Client: My target is a dTTP/UTP pyrophosphatase from unclassified Caldilineaceae, and my binder is a nanobody.

Target sequence: MNTPPMTSDTTSRGGILVLASASPRRQAFLRALGLPVHLHPANVDESPLPNETPDCMTLRLASLKAETARRDLPSEPPAEPALLLGLDTTVVHAGDILGKPKDTLEAESFLRRLRTGPHEVCTGYCLINLQTGRRRTGVHVSRLTMRNYTDAEIDRYVQIGDPFDKAGGYALQDRDFNPVARLDGCAASVMGMPVHDLLHLLRDEAGWPVSRDFGAVCVRLTGRACCQTS

Starting nanobody: QVQLQESGGGLVQAGGSLRLSCAASGTTISRYGMGWYRQAPGKQREWVAGIDTGGKTAYADFVKGRFTISRDNAKNTVFLQMNSLKPEDTAVYYCNRLGLDDLDDSAPWGKGTQVTVSS

Where does it sit?

Consultant: Mainly on the target's helix and loop from Ala216 to Ala225, and the loop carrying Arg175. Numbering is sequential along each chain, not an antibody scheme. However plausible, the structures and binding effects here are computed, not measured.

Client: Does Leu103Asp, in the binder's CDR3, do anything to binding at all?

Consultant: Yes, it is predicted to weaken it. Leu103 has no steady contact, and aspartate only brushes the target's Gln173, so the contacts explain little. The starting design remains the incumbent, our best so far.

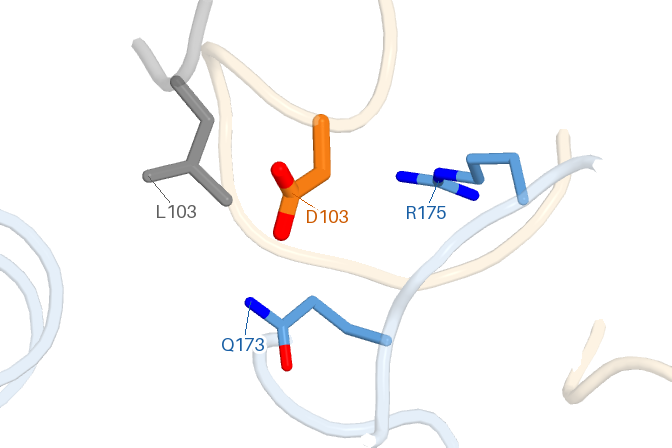
Leu103Asp near target Gln173 and Arg175, with the old binder overlaid on the new pose: old side chain gray, new orange, target residues blue. Here and below, any dashes link polar atoms that lie close in one sampled model; only those that persist from model to model count as bonds in the text.

Client: Is the Gly33Ser mutant a stronger binder?

Consultant: No, it is predicted to be far weaker, with no reliable pose. This CDR1 glycine grazes the target's Gly223, perhaps leaving no room for a side chain.

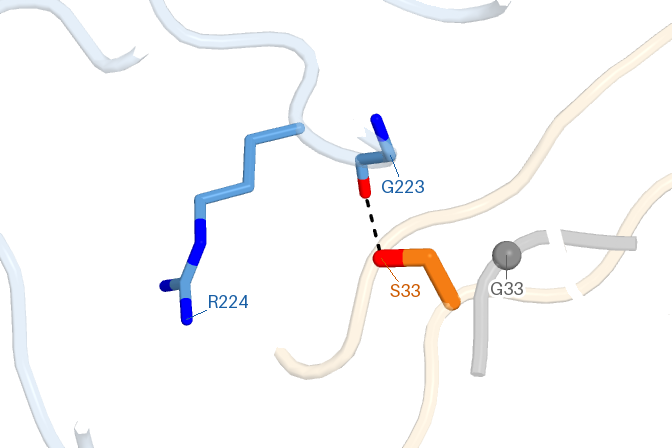
Gly33Ser with target Gly223 and Arg224.

Client: Does binding survive Asp52Asn intact?

Consultant: No, modelled binding weakens sharply, and the placement becomes uncertain. Asp52, in CDR2, rests against the target's Arg224 and hydrogen-bonds to the Ala225 backbone. Asparagine keeps the size but loses the charge and swaps an acceptor for a donor; which matters is unclear.

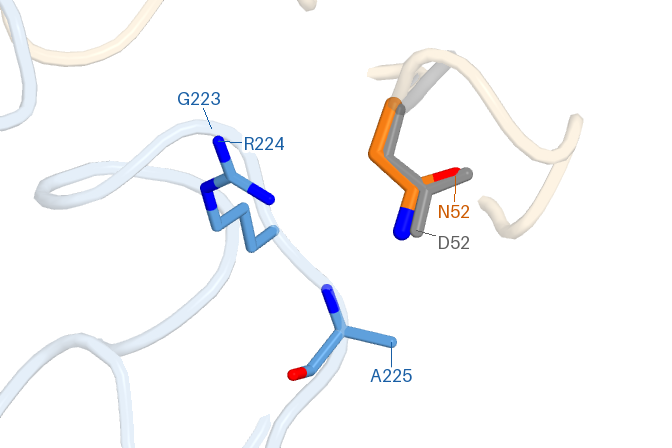
Asp52Asn overlaid on the earlier pose, beside target Gly223, Arg224 and Ala225.

Client: Tell me if Lys56Arg compromises binding.

Consultant: No, predicted binding is intact. Either long, basic side chain lies against the target's Ala225 from CDR2. Binder Leu100 also reaches target Phe29, without evident benefit, so the incumbent stays.

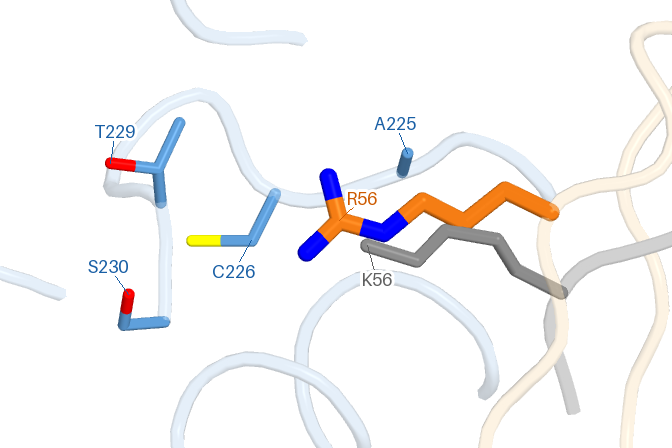
Lys56Arg with target Ala225, Cys226 and Thr229.

Client: Assess whether Gly99Pro/Asp102Glu damages binding to the target.

Consultant: It doesn't; predicted binding improves. In CDR3, Pro99 gives up glycine's backbone hydrogen bond to the target's Arg220 and settles against Gln173 and Thr222. The longer Glu102 forms a salt bridge with Arg220, where aspartate had no steady partner. Binder Asn96 gains a hydrogen bond to Arg175, while Leu100 leaves Arg25, Met191 and Leu221. The two changes become the incumbent together, and neither can take sole credit.

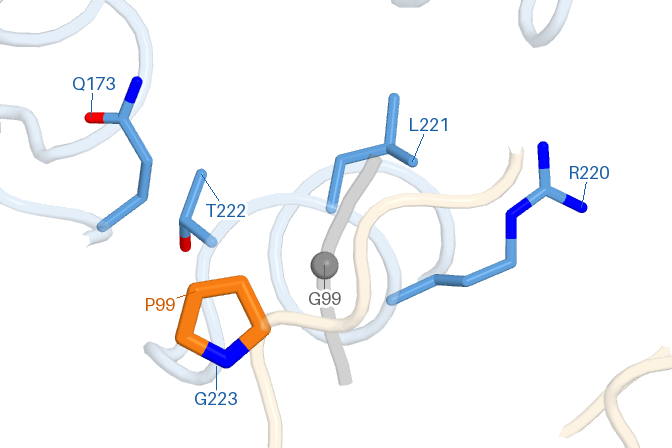
Gly99Pro with target Gln173, Arg220 and Thr222.

Client: Does Asp52Trp do anything to binding?

Consultant: Yes, it is expected to weaken it greatly, and no dependable pose emerges. The large indole probably cannot fit where aspartate meets the target's Arg224 and Ala225.

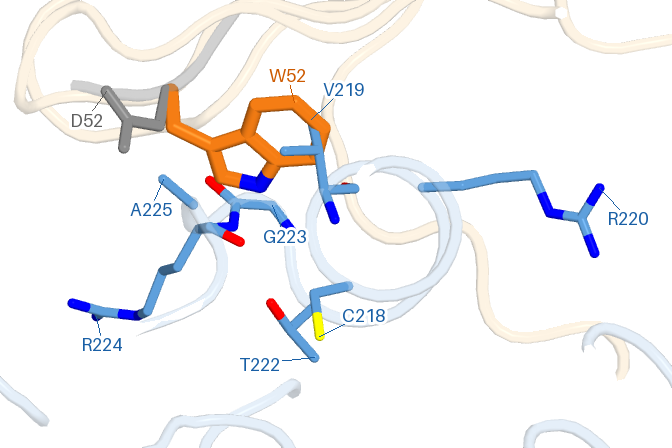
Asp52Trp overlaid on the earlier pose, among target Gly223, Arg224 and Ala225.

Client: Is the Pro99Val mutant a stronger binder?

Consultant: No, it is much weaker in the prediction. Valine keeps the target's Gln173 but loses Thr222, and the pose shifts. The binder's Asn96 hydrogen bond and Glu102 salt bridge go too. Proline's ring may hold a loop shape that branched valine cannot.

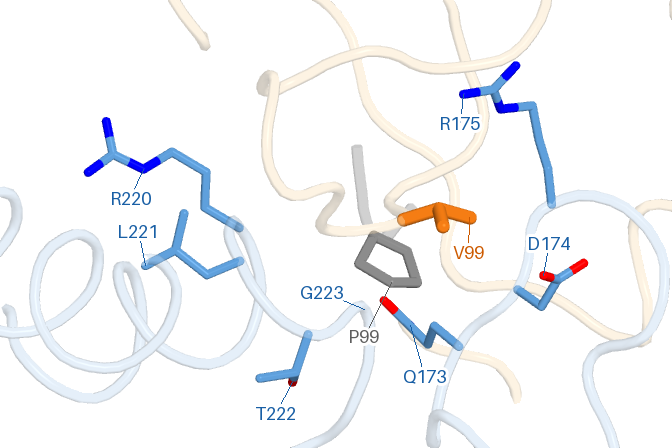
Pro99Val with target Gln173, Arg175, Arg220 and Thr222.

Client: Does binding survive Asp52Ser intact?

Consultant: Yes, and predicted binding improves greatly, making this the incumbent. Serine still touches the target's Arg224 but drops the hydrogen bond to Ala225. Binder Thr53 now makes a backbone-to-backbone hydrogen bond with Gly223, and Pro99's backbone bonds to Arg175, although Trp47 loses Ala216 and Leu98 loses Val219. The smaller residue may let CDR2 settle closer; negative charge is evidently not essential here.

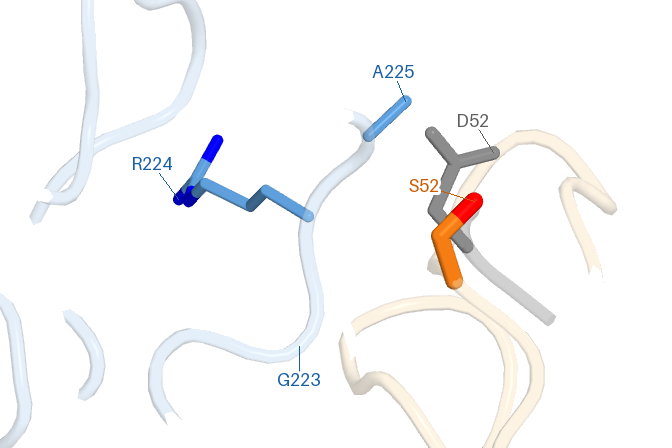
Asp52Ser with target Gly223, Arg224 and Ala225.

Client: Tell me if Arg97Leu compromises binding.

Consultant: No, computed binding is about the same, so we keep Arg97. This CDR3 arginine lies against the target's like-charged Arg175 and forms a salt bridge with Asp176. Leucine keeps the packing, shedding both repulsion and attraction, which may cancel. Binder Pro108 gains contact with Arg175, while Pro99 loses its hydrogen bond there.

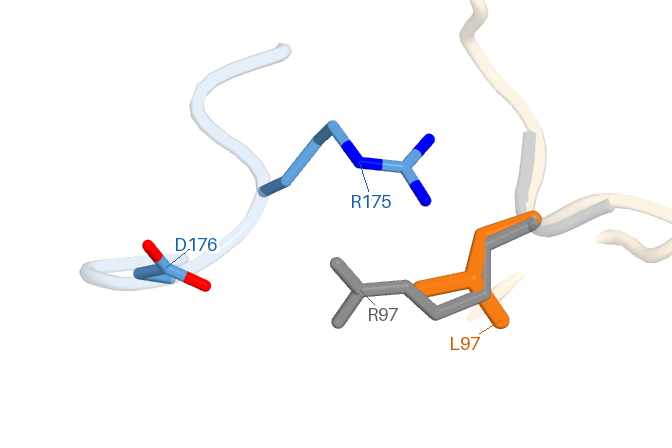
Arg97Leu with target Arg175 and Asp176.

Client: Assess whether Arg31Asp/Leu100Trp damages binding.

Consultant: It does; predicted binding suffers. Arg31, in CDR1, leans on the target's Arg147 despite their like charges, and its backbone hydrogen-bonds to Asn178. Aspartate merely skims Asn178. Leu100 only grazes Arg175, and tryptophan adds just a glancing touch on Arg220. Binder Leu98 regains Val219, but Asn96 loses its bond to Arg175. Either change could be responsible, and neither is kept.

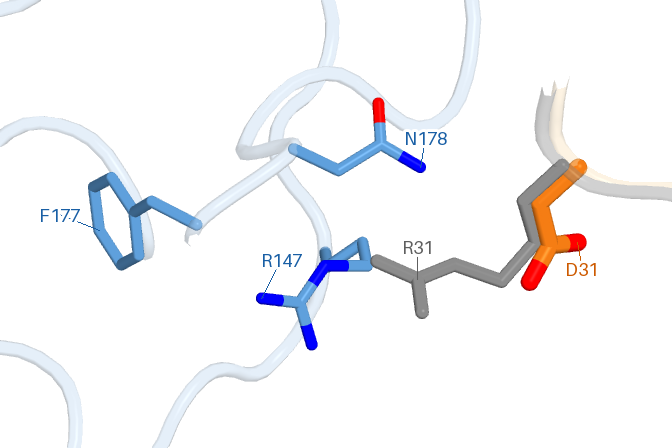
Arg31Asp with target Arg147, Phe177 and Asn178.

Client: Does Leu98Thr do anything to binding?

Consultant: Yes, it weakens modelled binding severely, leaving no trustworthy pose. Leu98, in CDR3, covers the target's Gly223. Glycine leaves its backbone exposed, and shorter, more polar threonine probably covers it poorly.

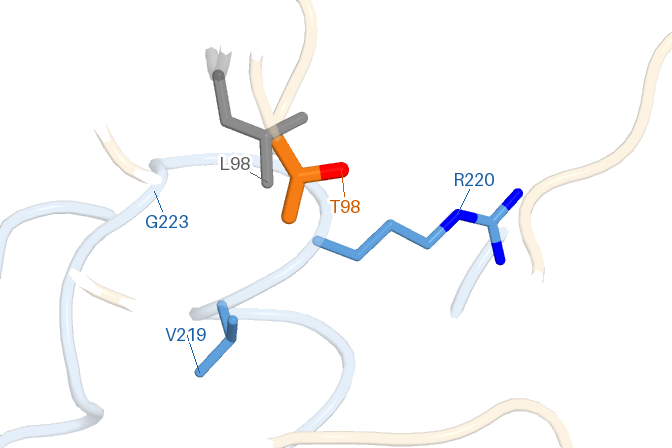
Leu98Thr overlaid on the earlier pose, near target Val219, Arg220 and Gly223.

Client: Is the Lys56Ser/Pro99Gly mutant a stronger binder?

Consultant: No, it is a weaker one by prediction, so the incumbent stands. Ser56 trades lysine's packing against the target's Ala225 for faint touches there and on Val219. Gly99 recovers its backbone bond to Arg220 but forfeits proline's contacts with Gln173, Thr222 and Arg175. Binder Leu98 regains Val219. Both changes remove packing, and their effects cannot be separated.

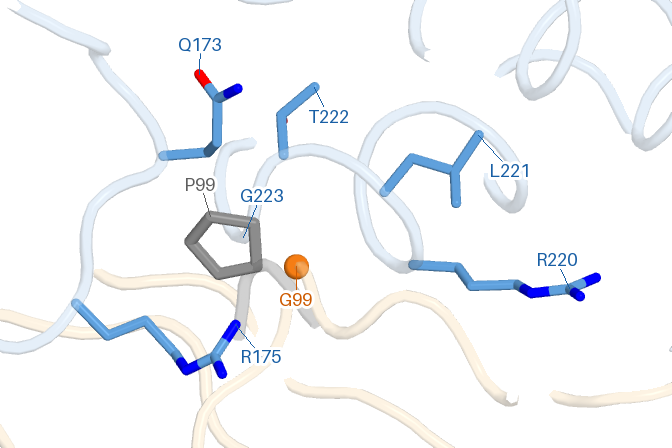
Pro99Gly with target Gln173, Arg175, Arg220 and Thr222.

Client: Does binding survive Leu103Trp intact?

Consultant: Yes, and it is predicted to improve, giving a new incumbent. Where leucine has no lasting contact, tryptophan lies against the target's helical Pro24, Arg25 and Ala28. Binder Asp101 gains a salt bridge with Arg25, though Pro99 loses its bond to Arg175. The broad ring seems to reach a largely nonpolar surface that neither leucine nor aspartate engages.

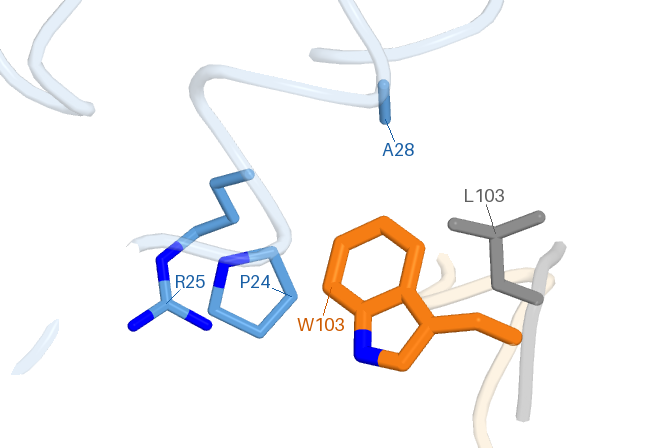
Leu103Trp with target Pro24, Arg25 and Ala28.

Client: Tell me if Leu98Val compromises binding.

Consultant: Yes, predicted binding is badly compromised, with no convincing placement. Valine is nonpolar yet fares like threonine, suggesting that covering the target's Gly223 takes leucine's reach or shape. Both replacements are shorter and branch next to the backbone.

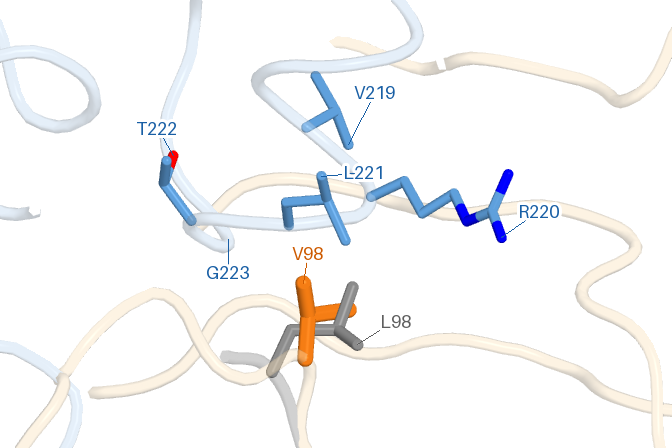
Leu98Val overlaid on the earlier pose, near target Val219, Arg220 and Gly223.

Client: Assess whether Glu102Pro damages binding.

Consultant: It does; computed binding suffers heavily, and the pose is no longer credible. Glu102 lies along the target's Arg220 and pairs with its charge. Proline cannot make that salt bridge and may also distort CDR3.

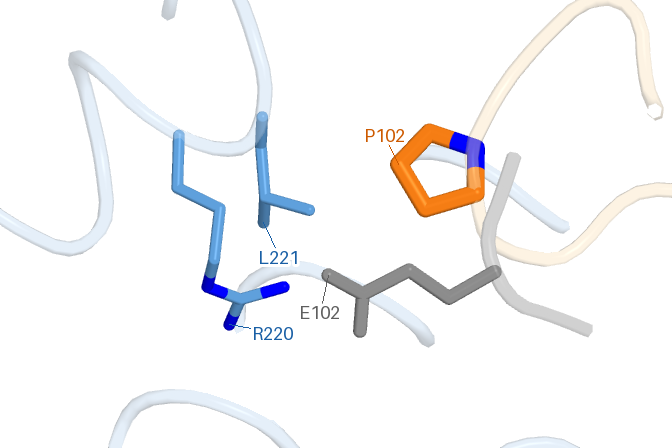
Glu102Pro with target Arg220 and Leu221.

Client: Which design comes out best overall?

Consultant: The one carrying Asp52Ser/Gly99Pro/Asp102Glu/Leu103Trp. It is predicted to bind far better than the starting design, with a confidently modelled interface.

Final sequence: QVQLQESGGGLVQAGGSLRLSCAASGTTISRYGMGWYRQAPGKQREWVAGISTGGKTAYADFVKGRFTISRDNAKNTVFLQMNSLKPEDTAVYYCNRLPLDEWDDSAPWGKGTQVTVSS

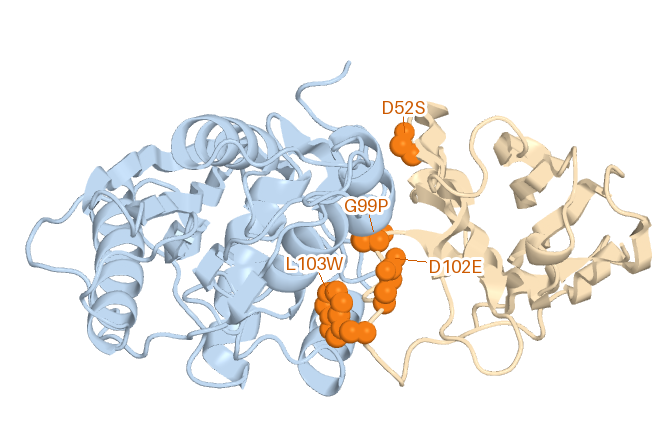
The final complex, with the target pale blue, the binder pale orange and side chains differing from the start as orange spheres.

Client: So what does this target want from a binder?

Consultant: The predictions favor a close fit around its Gly223 and Arg224, with binder glycine at 33, small serine at 52 and leucine at 98. In CDR3 they favor proline at 99 against Gln173 and Thr222, glutamate at 102 for Arg220, and tryptophan at 103 on the Pro24 to Ala28 helix, with Asp101 pairing with Arg25. Binder Tyr32, Asn96 and Arg97 hold the Arg175 loop, though 97 also accepts leucine, and 56 takes lysine or arginine.

They argue against serine at 33, asparagine or tryptophan at 52, short branched residues at 98 or 99, proline at 102 and aspartate at 103. Arg31Asp/Leu100Trp and Lys56Ser/Pro99Gly are disfavored as pairs. Although the site is rich in arginine, the predictions favor acids placed to form salt bridges over negative charge in general.